Interviewer: What is the starting design, and how does it sit on its target?

The target is a diguanylate cyclase from Pseudomonadota, possibly just one domain: MNRTEQFRLLAKYNEWMNLKLYEAAASLPAEARQAERGAFFGSLHGTLQHIVAADTIWLRRFGSHARFADVLADCTALPQPPSLQGEEMEFEAMRARRVFLDRQILQWTDALGEDDLDQTLQYRSMNGSPGSRPMDGLLLHFFNHQTHHRGQATTLLSQAGADVGATDLLILVADI

The binder is a nanobody: EVQLVESGGGLVQAGGSLRLSCVASGISVSNAWLAWYRQPPGNERDWVATIFRSFKDYADSVKGRFTVSRDNAKNTLYLQMNSLEPEDTATYYCWDLINRIWGQGTLVTVSS

Computed backbone of the complex, before any changes:
Amino acid sequence: MNRTEQFRLLAKYNEWMNLKLYEAAASLPAEARQAERGAFFGSLHGTLQHIVAADTIWLRRFGSHARFADVLADCTALPQPPSLQGEEMEFEAMRARRVFLDRQILQWTDALGEDDLDQTLQYRSMNGSPGSRPMDGLLLHFFNHQTHHRGQATTLLSQAGADVGATDLLILVADI
Amino acid sequence: EVQLVESGGGLVQAGGSLRLSCVASGISVSNAWLAWYRQPPGNERDWVATIFRSFKDYADSVKGRFTVSRDNAKNTLYLQMNSLEPEDTATYYCWDLINRIWGQGTLVTVSS
């Protein structure tokens, strides 16, 4: 499995997990999703909102590269999130945004070539500081960040009595 | 200033069809993140459909019956509602996610 195939697998895993997380979250009352639970981003809702914000920030950065400007044009058309907590979103609006982002990520990784992964991305951090990093490392960060915070979300869902089901990436790896 | 004005609500028999319009000013519907919500009598607002550029998504309860669309020249968002059921009775609102602006709403009543 080469690098592009690995990132396509991670994009599929990302969509698969997000559909399950949001279905489980939708089974809870709004008050339970919004309850302060001492998580890093406070609540289940805050955790999901952060993932959406971070993904939006990164997809806009990736879309600023000439190689990805066309395939990510709809992501760069989104407004920049105002903070790492993200813009406040009603749950179903956030769910619709998550579906949109996941379809964009799938389209993007389907268009991804090995030469693209050897590129350097120039970008600016939220505070304006310049960044310059290898593309493949940034895609690793992008998917790893989502999985990290989904781990927080699955804990919060379990504590609230919602069942997410299977979470193993292995399920999507072909049995040979 | 962003404004959204819904129209096209009314009384319709079950199984019928209705098209709602949401005329926007102060934004371009071609690049806006827009949604339809509905508020059944005595209930909270429920999400119905979303449109952003080529992206469309629908609540499970309306999939296959409702279609969201826009006319960029008229700066108007549409909701085509087919196979209407009494449970679709609600005030329908359009929503601009980016500017967080609601329209005034249009009432749809579906009689059995």

Designer: All structures and binding effects here are computed, not measured, and numbering is sequential along each chain. The binder's Trp33, Phe52 and Phe55 gather around the target's helical Phe100, while binder Arg53 forms a salt bridge with target Asp74. Framework residues Tyr37 and Trp47 meet the target around Glu90 and Glu92, and CDR3 touches its Pro79 and Met89.

Interviewer: What happens with tryptophan 33 to glutamate and aspartate 57 to isoleucine?

Designer: Predicted binding is greatly reduced, and no reliable pose emerges. Trp33, in CDR1, lies against the target's Leu78, Ala96, Arg97 and Phe100, whereas Asp57, in CDR2, only grazes the target. Putting a charge on that largely nonpolar patch is the likelier cause, though the mutations come together.

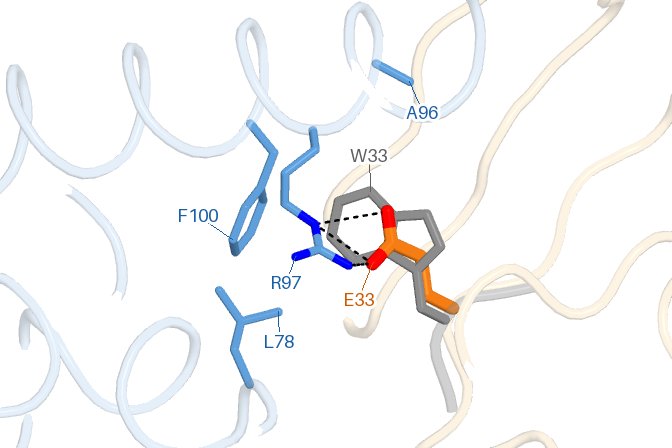
Tryptophan 33 to glutamate beside target Leu78, Ala96, Arg97 and Phe100, with the old side chain gray, the new one orange and target residues blue. These views use one predicted model apiece and draw its polar contacts as dashes; the text counts only contacts that most of the models share.

Interviewer: And phenylalanine 55 to serine with aspartate 57 to histidine?

Designer: Predicted binding is sharply reduced, leaving the placement uncertain. Phe55, in CDR2, covers the target's Val99, Phe100 and Arg103, and serine is probably too small and polar to replace it. Histidine may also contribute.

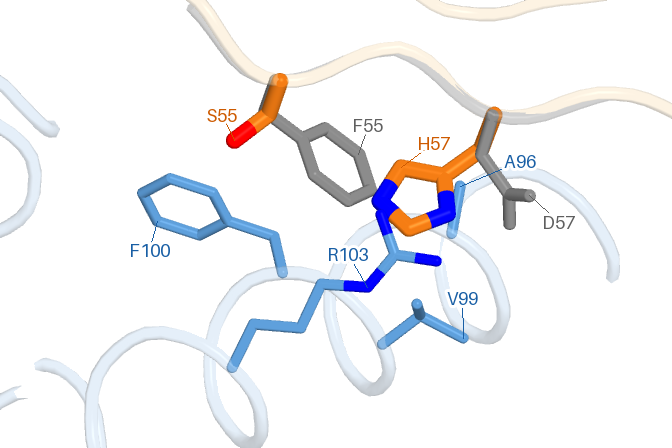
Phenylalanine 55 to serine and aspartate 57 to histidine, overlaid on the earlier pose near target Val99, Phe100 and Arg103.

Interviewer: What about phenylalanine 55 to tyrosine with isoleucine 98 to leucine?

Designer: Predicted binding is greatly reduced, again without a dependable pose. Tyrosine adds a hydroxyl to the ring near target Val99, and leucine reshapes CDR3's contact with target Pro79. Both changes are conservative, and the contacts don't explain the loss.

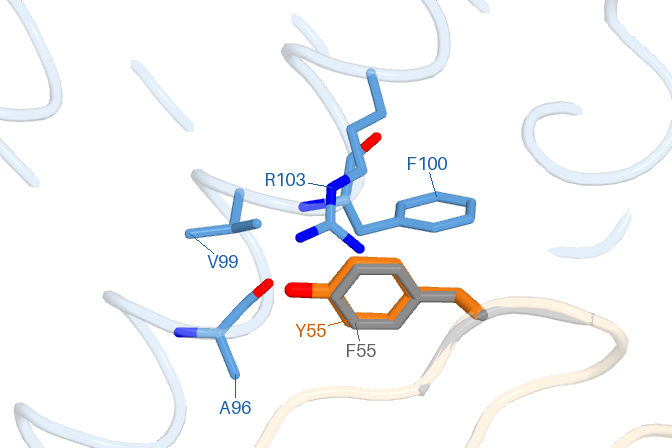
Phenylalanine 55 to tyrosine, overlaid on the earlier pose near target Val99, Phe100 and Arg103.

Interviewer: How does asparagine 31 to aspartate with leucine 97 to glutamate fare?

Designer: Predicted binding is greatly improved, making this the best design so far. Position 31, in CDR1, has no stable contact either way. In CDR3, Leu97 rests on target Met89, while its replacement brushes the target's Met89, Ala93 and Arg97. An acid near that arginine may help, but no salt bridge appears and neither mutation is isolated.

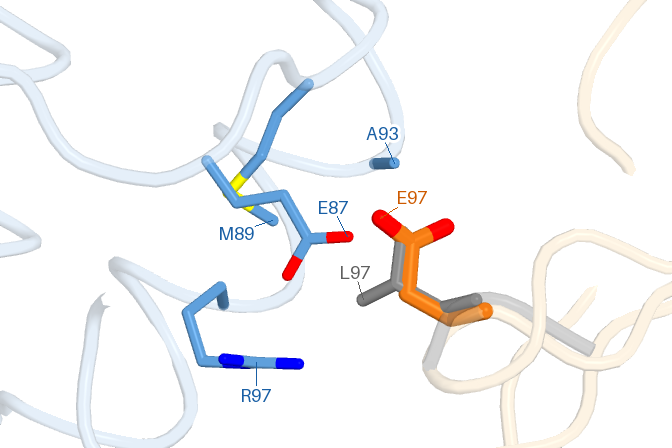
Leucine 97 to glutamate near target Met89, Ala93 and Arg97.

Interviewer: Building on that, arginine 53 to isoleucine and serine 54 to arginine?

Designer: Predicted binding is much reduced. Isoleucine still touches target Asp74 but loses the salt bridge and the contact with target Ala77. The new Arg54 pairs with Asp74 instead, so a relocated charge apparently cannot replace the original CDR2 arrangement.

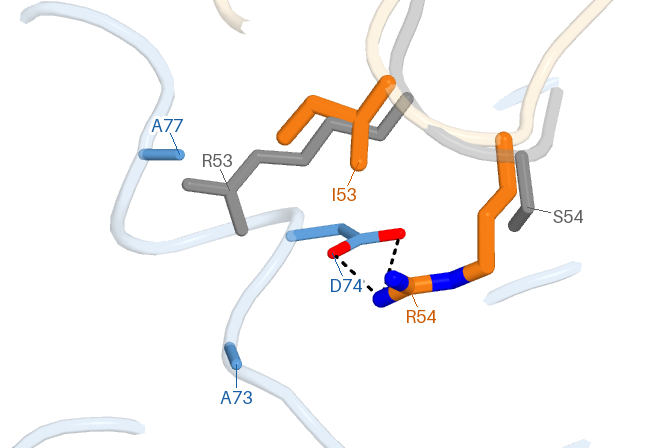
Arginine 53 to isoleucine and serine 54 to arginine near target Asp74 and Ala77.

Interviewer: What does isoleucine 98 to asparagine do alone?

Designer: Predicted binding is improved, and the mutation is kept. Asparagine still sits against target Pro79. Elsewhere, binder Arg100 gains a salt bridge with target Glu87, Trp47 reaches target Ala93 and Asp57 reaches target Ala96, while Phe55 leaves target Arg103. The benefit may come from this resettling.

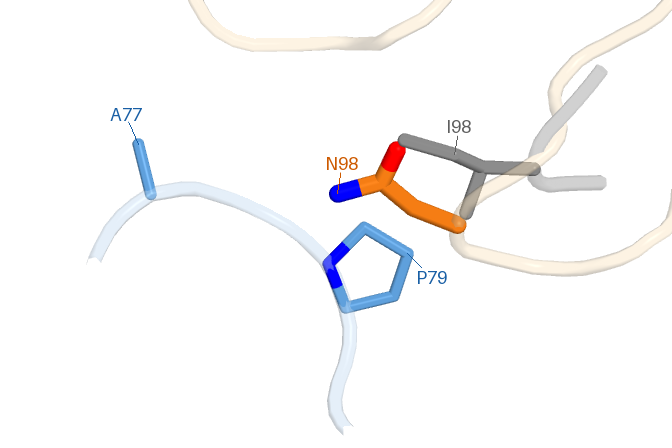
Isoleucine 98 to asparagine beside target Ala77 and Pro79.

Interviewer: And arginine 100 to proline?

Designer: That variant has reduced predicted binding. The salt bridge and packing with target Glu87 disappear, and proline makes no lasting contact. Losing the charge pair is a plausible cause, though proline also constrains the backbone.

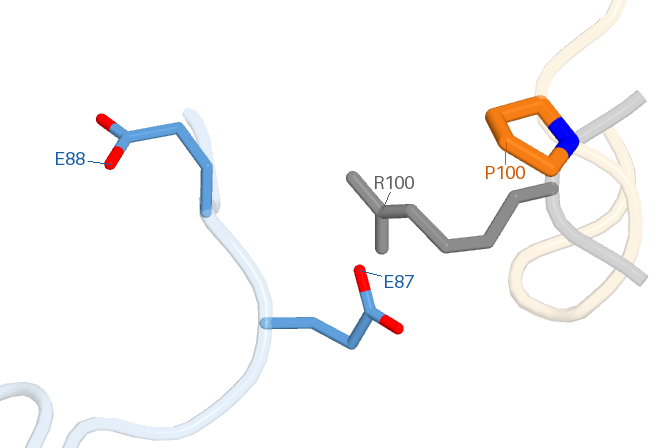
Arginine 100 to proline near target Glu87 and Glu88.

Interviewer: What about tryptophan 33 to lysine with asparagine 98 to methionine?

Designer: Predicted binding is greatly reduced, with no trustworthy pose. Lysine would replace a broad ring with a positive charge near the target's Leu78, Phe100 and positively charged Arg97. That looks unfavorable, though methionine beside target Pro79 could share the blame.

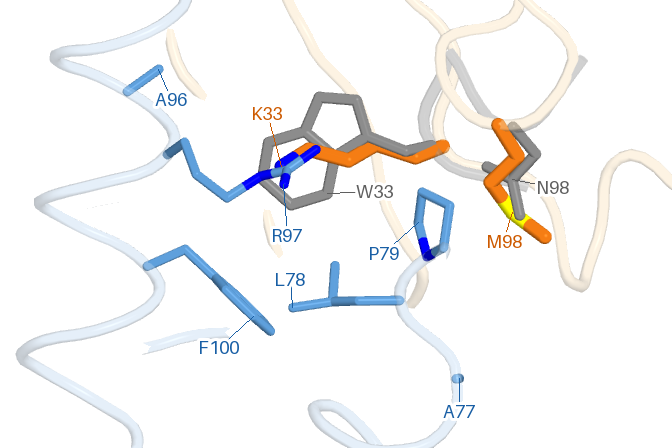
Tryptophan 33 to lysine and asparagine 98 to methionine, overlaid on the earlier pose near target Leu78, Pro79, Arg97 and Phe100.

Interviewer: How about phenylalanine 52 to glutamine with aspartate 57 to glutamate?

Designer: Predicted binding is reduced. Phe52, in CDR2, spans the target's Asp74, Ala77, Leu78 and Phe100. Glutamine keeps the Phe100 contact and hydrogen bonds to Asp74's backbone, while position 57 still touches target Ala96. Even a new salt bridge from binder Glu97 to target Arg97 seems not to repay the lost packing.

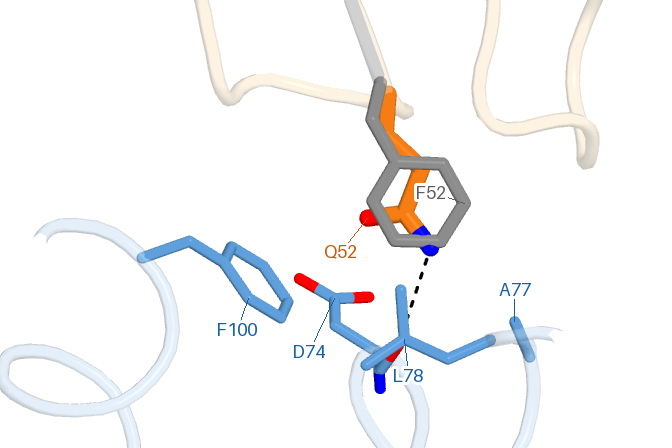
Phenylalanine 52 to glutamine near target Asp74, Ala77, Leu78 and Phe100.

Interviewer: And tryptophan 33 to tyrosine with phenylalanine 55 to methionine?

Designer: Here predicted binding is reduced. Tyrosine keeps the target's Leu78, adds Pro79 and hydrogen bonds to Arg97, but leaves Phe100. Methionine holds target Phe100 while losing Ala96 and Val99. Thinner coverage of that helix may be responsible, and binder Asp60 also approaches the like-charged target Glu92.

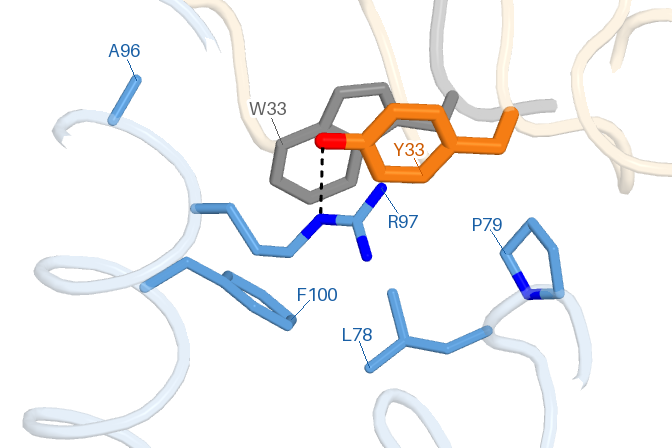
Tryptophan 33 to tyrosine near target Leu78, Pro79, Arg97 and Phe100.

Interviewer: What follows from asparagine 98 to tyrosine?

Designer: Reduced predicted binding. The ring still meets target Pro79, but binder Trp47 loses target Ala93, and Phe55 and Asp57 lose target Ala96. Despite gains elsewhere, including a hydrogen bond from Tyr37 to target Glu90, the bulkier residue seems to shift the binder unfavorably.

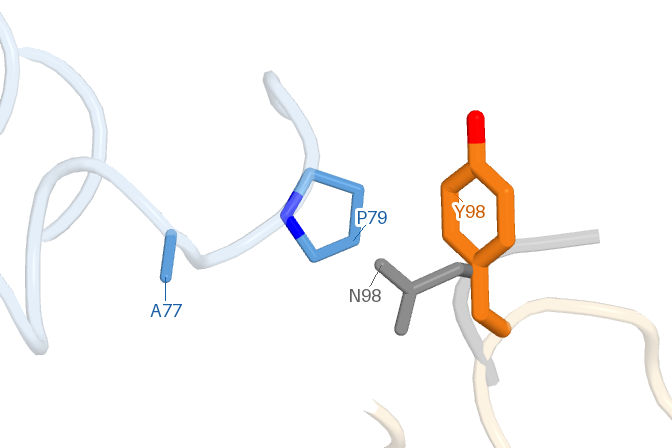
Asparagine 98 to tyrosine beside target Ala77 and Pro79.

Interviewer: And serine 28 to threonine?

Designer: Predicted binding is essentially unchanged. Neither residue at this CDR1 position engages the target consistently, so serine stays.

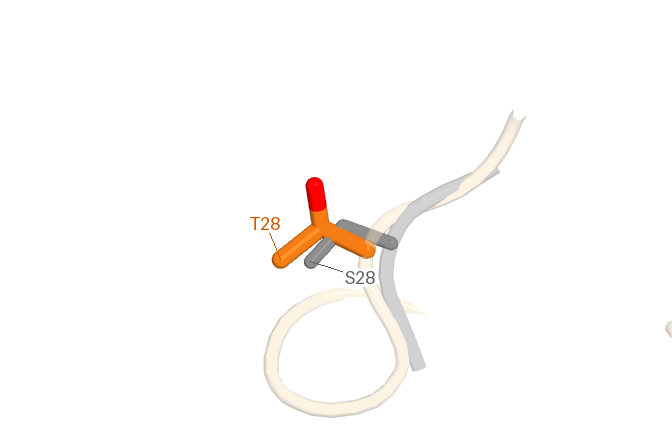
Serine 28 to threonine, with no target residue near enough to draw.

Interviewer: What about aspartate 57 to phenylalanine with glutamate 97 to leucine?

Designer: Predicted binding is reduced. The new ring contacts the target's Ala96 and Phe100, but binder Phe55 loses the target's Ala96 and Val99, suggesting the rings compete. Leucine rests on the target's Pro79 and Glu87 and removes the acid near its Arg97. Either change could be costly.

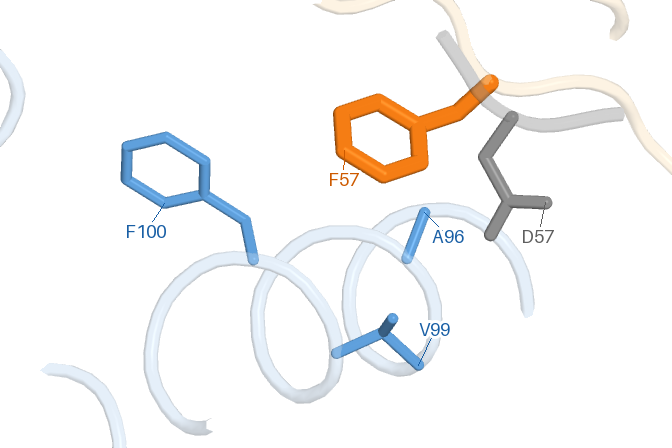
Aspartate 57 to phenylalanine near target Ala96, Val99 and Phe100.

Interviewer: And tryptophan 33 to phenylalanine with asparagine 98 to tyrosine?

Designer: Predicted binding is greatly reduced, and no clear pose remains. Tyr98 alone causes a milder loss, so the smaller ring at 33 probably adds harm by covering the target's Leu78, Arg97 and Phe100 less well.

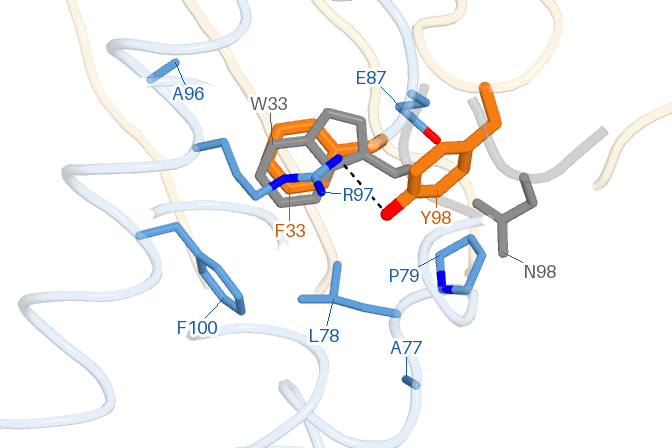
Tryptophan 33 to phenylalanine and asparagine 98 to tyrosine, overlaid on the earlier pose near target Leu78, Pro79, Arg97 and Phe100.

Interviewer: How does aspartate 57 to glycine with glutamate 97 to aspartate do?

Designer: Predicted binding is improved, giving a new best design so far. Binder Asp97 forms a salt bridge with target Arg97, which the longer glutamate only brushes. Glycine gives up the contact with target Ala96. The bridge is a plausible explanation, but removing the acid at 57 may matter too.

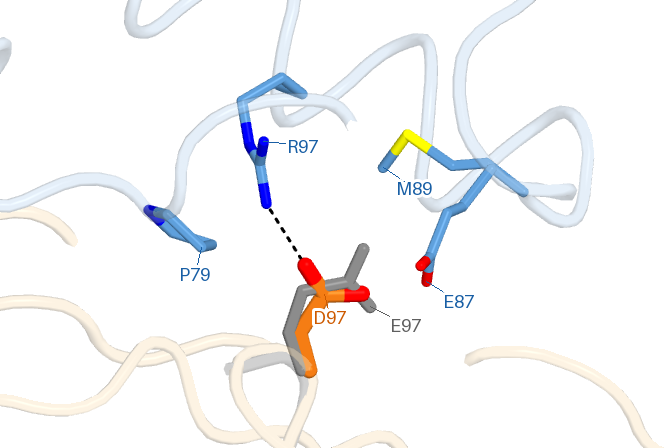
Glutamate 97 to aspartate near target Pro79, Met89 and Arg97.

Interviewer: And aspartate 31 to glycine with phenylalanine 52 to alanine?

Designer: Predicted binding is heavily reduced. Position 31 only skims target Ala77 either way, whereas alanine forfeits all of Phe52's packing, the likelier cause. New hydrogen bonds from binder Ser54 and Asn98 don't compensate, and binder Arg100 loses its bond to target Glu88's backbone.

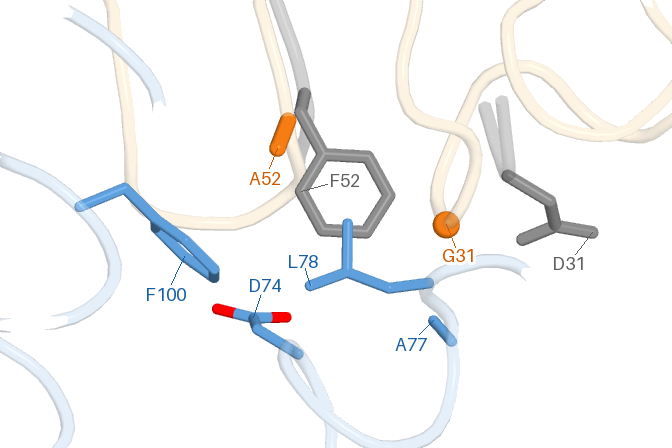
Phenylalanine 52 to alanine and aspartate 31 to glycine near target Asp74, Ala77, Leu78 and Phe100.

Interviewer: Which design is best overall?

Designer: The one carrying Asp31, Gly57, Asp97 and Asn98. Its predicted binding is greatly improved over the start, and its interface is modelled with confidence.

Its sequence is: EVQLVESGGGLVQAGGSLRLSCVASGISVSDAWLAWYRQPPGNERDWVATIFRSFKGYADSVKGRFTVSRDNAKNTLYLQMNSLEPEDTATYYCWDDNNRIWGQGTLVTVSS

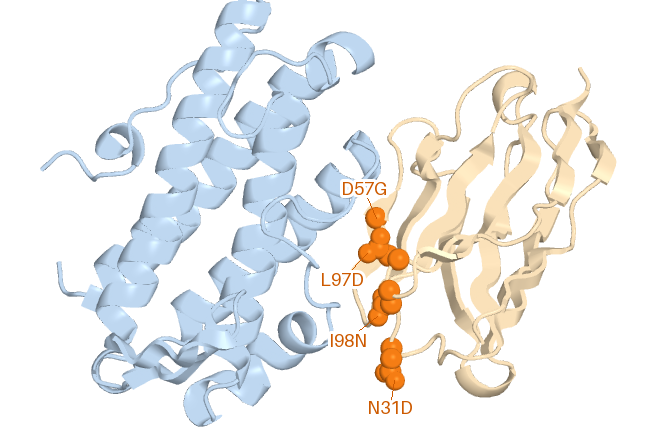
The final complex, with the target pale blue, the binder pale orange and side chains differing from the start as orange spheres.

Interviewer: So what does this target want from a binder?

Designer: The predictions favor an aromatic core of Trp33, Phe52 and Phe55 around the target's Leu78 and Phe100, with framework Trp47 against its Ala93 and Ala96. Around that core they favor complementary charges: binder Arg53 for target Asp74, binder Asp97 for target Arg97, and binder Arg100 for target Glu87. Beside target Pro79, asparagine at binder position 98 does better than isoleucine or tyrosine, and position 57 can do without a side chain.

They argue against shrinking the core rings or making them polar or charged, adding bulky rings at 57 or 98, and moving or removing the arginines. Much of this rests on paired mutations, so the overall pattern is firmer than any single residue's share.